# A minibinder for the edge strand of an HTH asnC-type protein

The target was an HTH asnC-type domain-containing protein from a Candidatus Bathyarchaeota archaeon, possibly a single domain of it.

Target sequence: MGVQGITKVLDEIDVKIIKHLLKDARKKFSDIAQECGVSTTTIRNRFKKMEKDGIIIGSTALVAPKELGYETVVSIYLNMKPEGVQKLIEQLKGLELFSIHYDLAKRMNVHIELYLKENKELQRITQKIRQNEAVMEMEITLWLNDFTFPENIPVDYLKKM

Starting binder, 91 residues: MLIIKIKITWPREDDDEPPDVEVIIITDDPEIARKLEKRMEEIREKGVEVGRAIFNGDPEAEKKFKELKKMTKELPEAVKRLEEEKKRKKQ

The site centered on the target strand from M136 to W143 and the loop carrying L144 and N145, with target N119, L122 and R130 on a neighboring helical surface. The binder's first strand paired with the target through backbone hydrogen bonds from I4, I6, I8 and W10. Its first helix contributed I54 and F55, and its second contributed E62, F65, L68, K69 and T72.

All structures and effects on binding came from computation, so they are plausible estimates rather than measurements. Each variant was compared with the reference, the best design up to that point. Replacements always name binder residues.

## The paired strand and its flanking helices

I6->P was predicted to bind more weakly. The isoleucine had lain against target L142 and L144 and shared a backbone hydrogen bond with L142, whereas the variant could not be placed reliably. Proline lacks an amide hydrogen and restricts the backbone, which probably disturbed strand pairing.

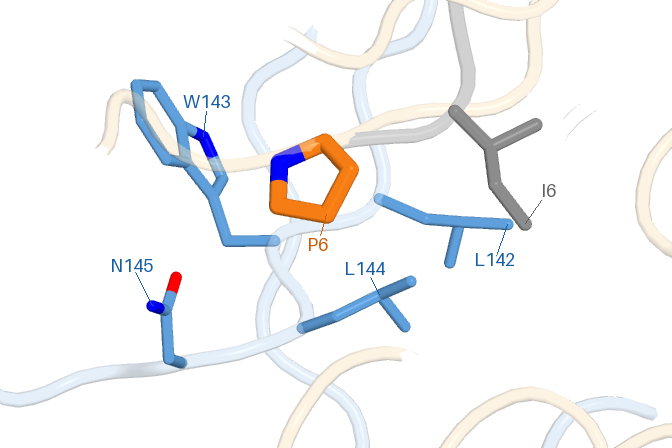
I6->P, laid onto the reference pose near target L142 and L144, with the old side chain gray, the new one orange and target residues blue. Here and below, any dashes link polar atoms that lie close in one sampled model; the discussion ignores those that don't recur across predictions.

K7->R left predicted binding essentially unchanged and was not kept. Arginine still rested against target E139, although lysine's salt bridge was gone. That charge pair may have contributed little.

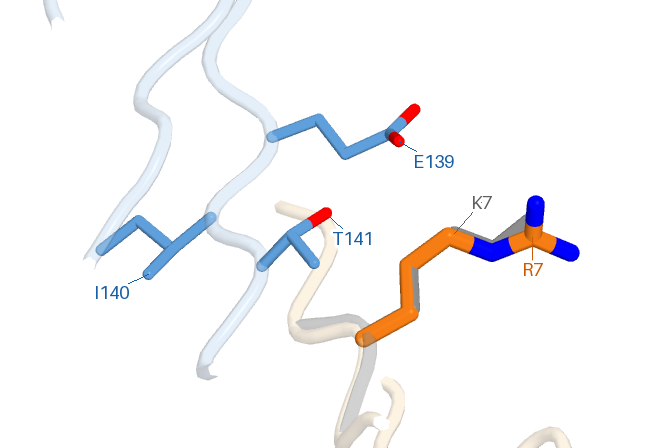
K7->R beside target E139, I140 and T141.

The pair L2->Y and F55->N was disfavored by the calculation. L2, at the start of the strand, had made a backbone hydrogen bond to target N145, while F55 had covered target L122, T126 and I140. No dependable complex emerged. A small amide would cover that largely nonpolar patch poorly, but the two effects could not be separated.

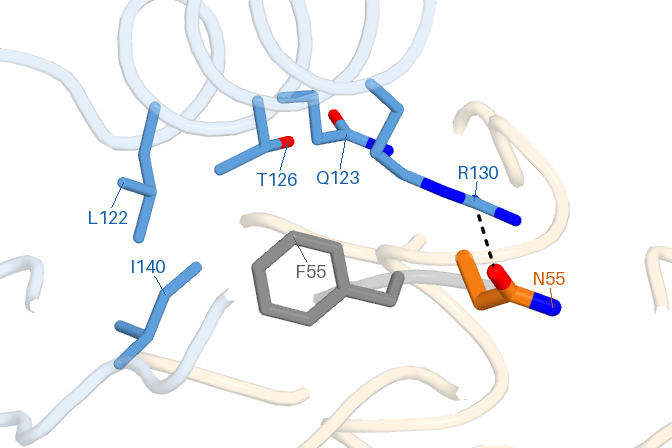
F55->N near target L122, T126 and I140.

For T9->Y, the predicted effect was neutral, and the reference stood. Both strand side chains only grazed target M138 and E139, so the ring apparently found little to engage. A new salt bridge between binder K69 and target E71 brought no evident benefit.

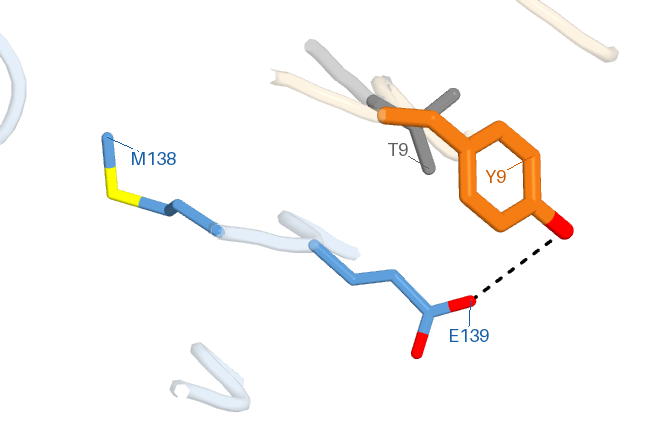
T9->Y beside target M138 and E139.

K7->P was expected to reduce affinity greatly. Lysine had contacted target E139, but the variant had no convincing bound arrangement. Since arginine had been tolerated without the salt bridge, distortion of the strand between binder I6 and I8 was the likelier cause.

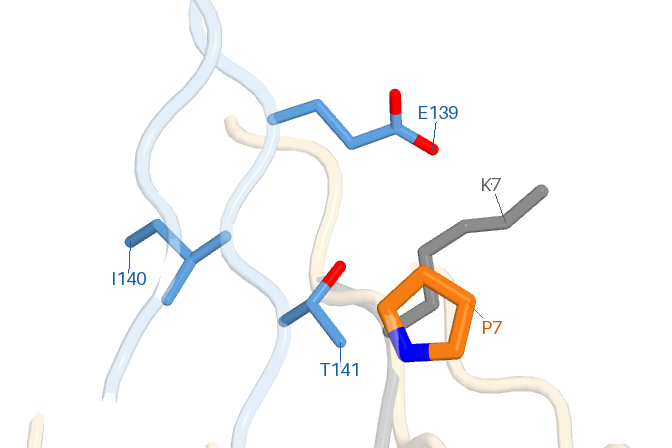
K7->P near target E139, I140 and T141.

Together, I8->V and F55->H had a strongly negative predicted effect. I8 had paired with the backbone of target I140, a residue F55 also touched, and the variant's placement was uncertain. Shortening one side chain and making the other more polar may have weakened a shared hydrophobic cluster, though neither could be blamed alone.

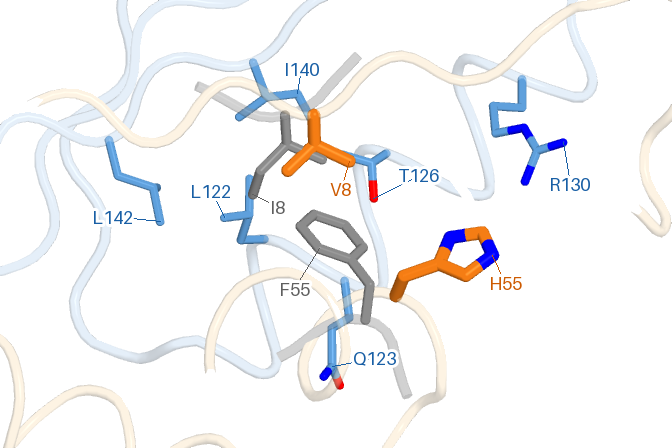
I8->V and F55->H around target L122, T126, I140 and L142.

The variant with L2->F and F65->I was predicted to bind more weakly. F65 had reached from the second helix to target N119 and L144, and the L2 backbone had bonded to target N145. With no trustworthy pose, the contacts could not show which replacement mattered.

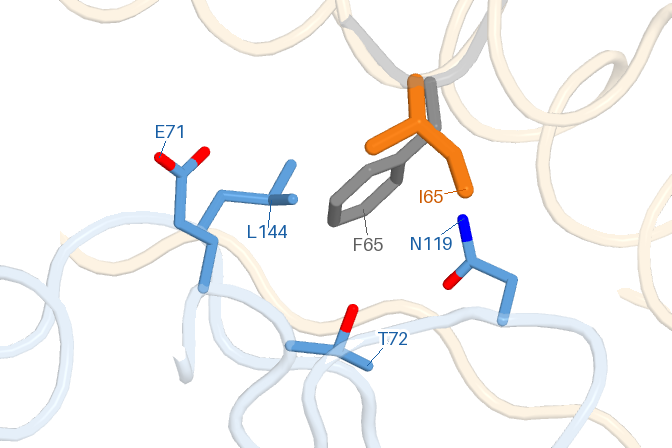
F65->I, laid onto the reference pose near target N119 and L144.

Combining E62->K with F65->E was disfavored by the calculation. E62 had hydrogen-bonded to target N119, including its backbone, and F65 had touched the same residue. The binding geometry became uncertain. Losing a hydrogen-bond acceptor or placing charge beside target L144 could each have been costly.

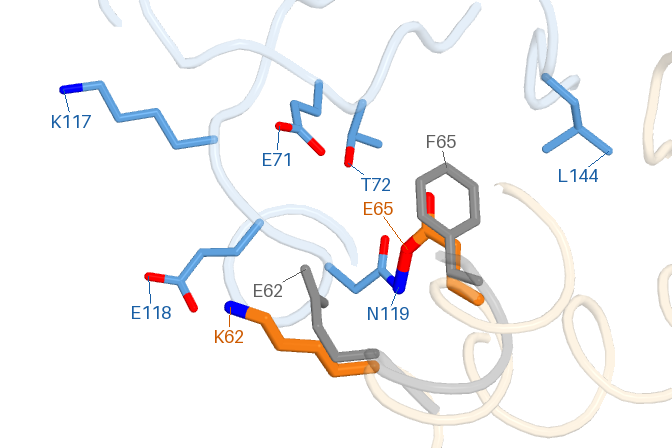
E62->K and F65->E near target E118, N119 and L144.

## The middle of the strand

I6->F was expected to reduce affinity. Isoleucine had fitted against target L142 and L144, but no reliable fit was found with phenylalanine. Hydrophobicity alone seemed insufficient, and the ring was perhaps too bulky.

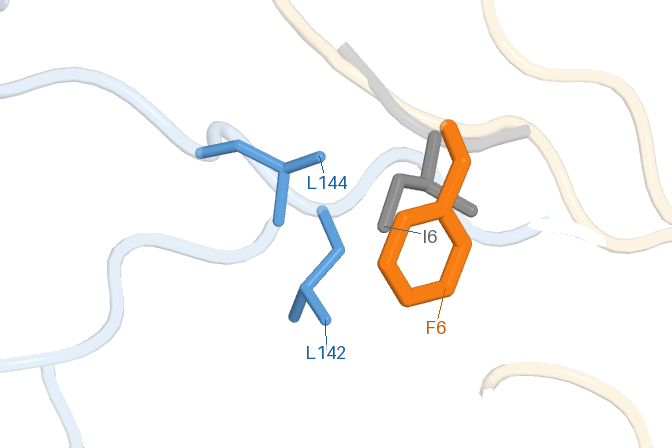
I6->F beside target L142 and L144.

K5->Y was predicted to bind more tightly and became the reference. Tyrosine retained lysine's contacts with target T141 and W143, plausibly offering a broader, more rigid surface to the tryptophan. Elsewhere, binder I8 settled against target I140, while binder W10 lost its backbone hydrogen bond with target M138.

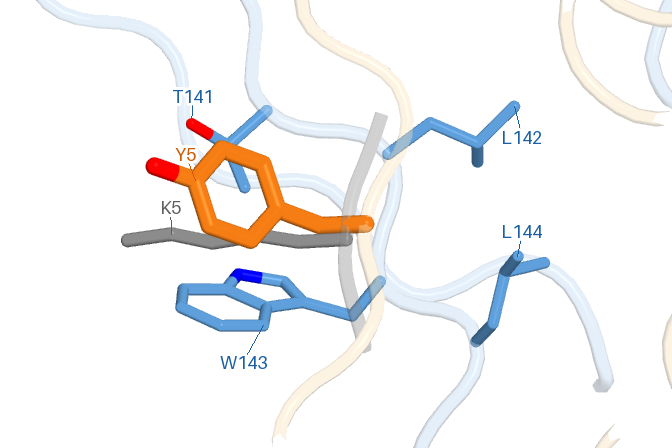
K5->Y beside target T141 and W143.

## The second helix

With Y5 in place, F65->A had a negative predicted effect. In this reference the ring contacted target T72, L142 and L144, whereas alanine only brushed target N119. The lost nonpolar coverage apparently outweighed gains along the strand, including a restored salt bridge from binder K7 to target E139.

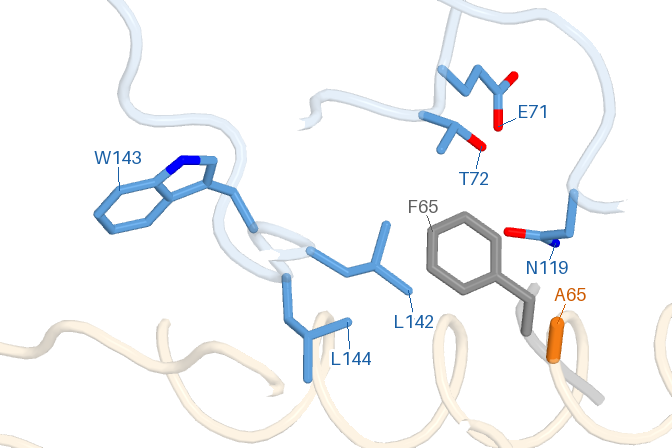
F65->A among target T72, N119, L142 and L144.

F65->I, now tested alone, was disfavored by the calculation. Isoleucine met target N119 in place of the ring's former partners, and binder I54 lost its contact with that asparagine. New hydrogen bonds elsewhere did not compensate, suggesting that position 65 needed the ring's reach.

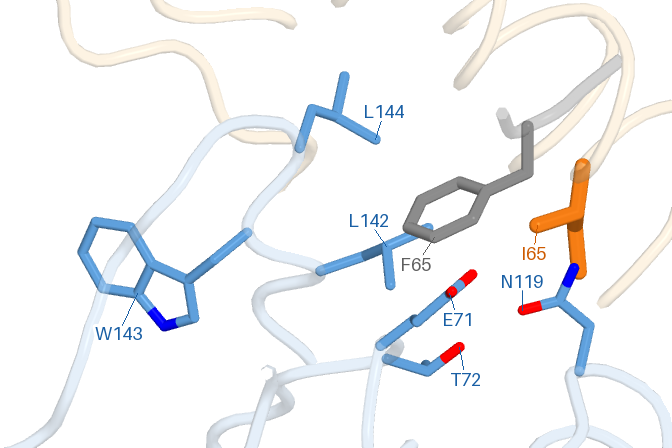
F65->I among target T72, N119, L142 and L144.

## Strand side chains and the first helix

K7->N was expected to reduce affinity. Asparagine kept the contact with target E139 and added hydrogen bonds to it and to target T141, so local contacts did not explain the result. However, binder I8 drew away from target I140, and binder F55 from target L122. The added polar bonds may have come at the expense of packing.

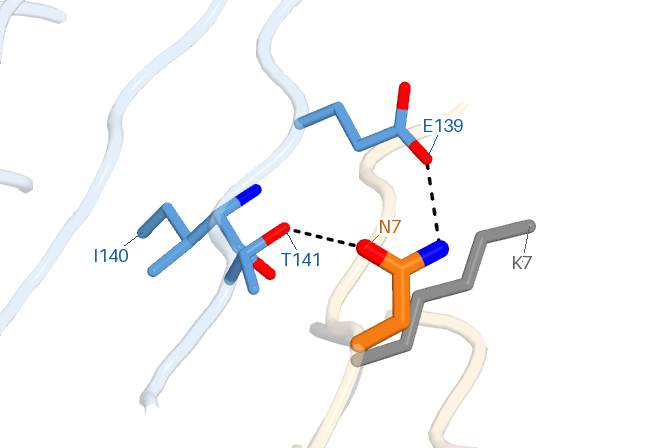
K7->N beside target E139 and T141.

I6->V was favored by the calculation and joined Y5 in the reference. Valine preserved the backbone bond with target L142 but gave up close side-chain contact with target L142 and L144. Meanwhile, binder I3 met target W143, binder W10 regained its bond with target M138, and binder R12 bonded to the backbone of target R130. A smaller beta-branched residue may have let the strand settle in a way that proline and phenylalanine could not.

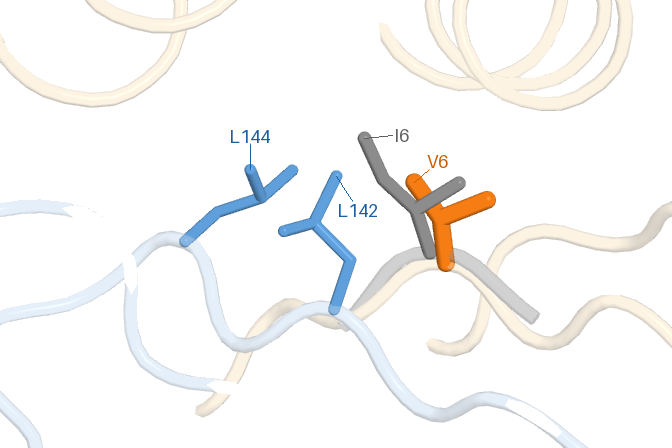
I6->V beside target L142 and L144.

L2->N with F55->Q was predicted to bind far more weakly. N2 made a backbone hydrogen bond to target N145, which L2 now scarcely reached. Q55, however, only skimmed target R130, whereas the ring had lain against both R130 and I140. Binder R12 also lost its bonds to the target backbone at R130, N132 and V135. Loss of the ring was a plausible cause, though it was never tested alone.

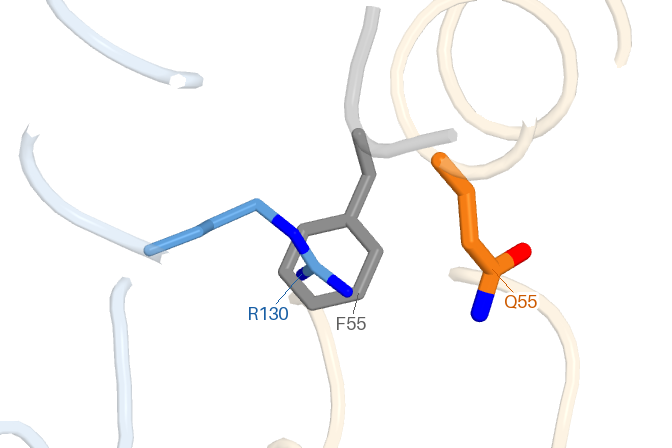
F55->Q near target R130, with the old binder laid onto the new pose.

## The margins of the interface

The predicted effect of P11->N with P76->V was positive, and both were carried forward. At the strand's end, proline had only marginal contact with target M136 and E137, while asparagine lay against E137 and hydrogen-bonded to it. V76, in the second helix, lightly touched target N145, where proline had made no steady contact. Binder I3 also gained target F147, and binder V6 reached target L144. Removing either proline might have eased the backbone, so the credit belonged to the pair.

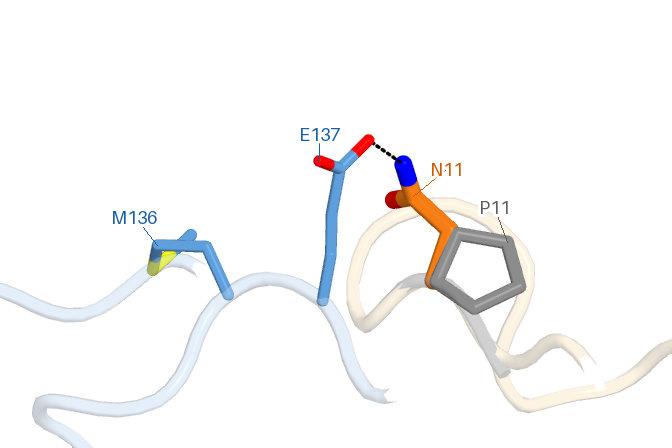
P11->N beside target M136 and E137.

A61->F made no appreciable difference to predicted affinity and was not retained. The ring rested on target N119 and Q123, which alanine had hardly reached. However, binder E62 lost a hydrogen bond to target N119 and binder I3 left target W143, so gains and losses may have canceled.

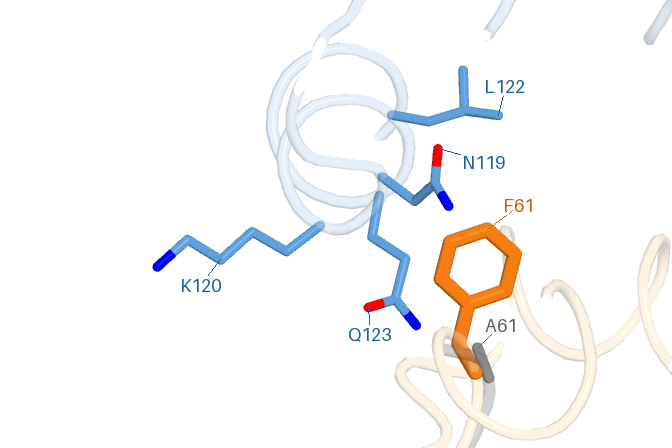
A61->F near target N119 and Q123.

## The whole interface

The best design carried K5->Y, I6->V, P11->N and P76->V. It was predicted to bind far more tightly than the start, with a confidently modelled interface.

Final sequence: MLIIYVKITWNREDDDEPPDVEVIIITDDPEIARKLEKRMEEIREKGVEVGRAIFNGDPEAEKKFKELKKMTKELVEAVKRLEEEKKRKKQ

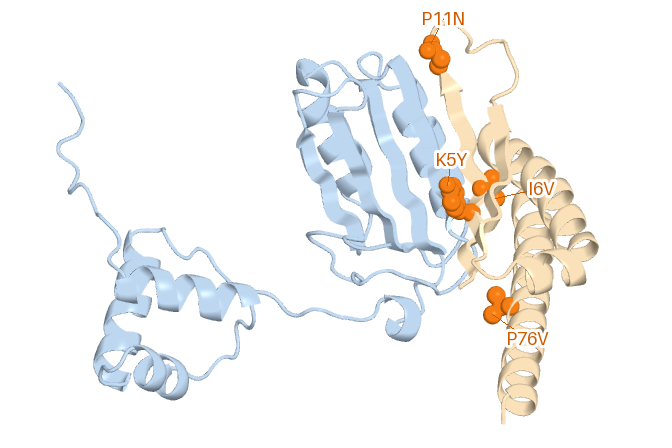
The final complex, with the target pale blue, the binder pale orange and side chains that differ from the start as orange spheres.

The predictions favored a regular binder strand, paired through positions 4, 6, 8 and 10 with target L144, L142, I140 and M138. Along it, they preferred tyrosine at 5 against target W143, compact valine at 6, and a long basic residue at 7 beside target E139. Asparagine at 11, introduced with valine at 76, engaged target E137, and binder R12 bonded to the target backbone beyond it.

On the helices, the predictions favored phenylalanine at 65 near target L142 and L144. Evidence from paired replacements also supported keeping phenylalanine at 55 over target R130 and I140, and glutamate at 62 facing target N119. They argued against proline within the paired strand, a bulky ring at 6, asparagine at 7, and smaller or more polar substitutes for either helical phenylalanine.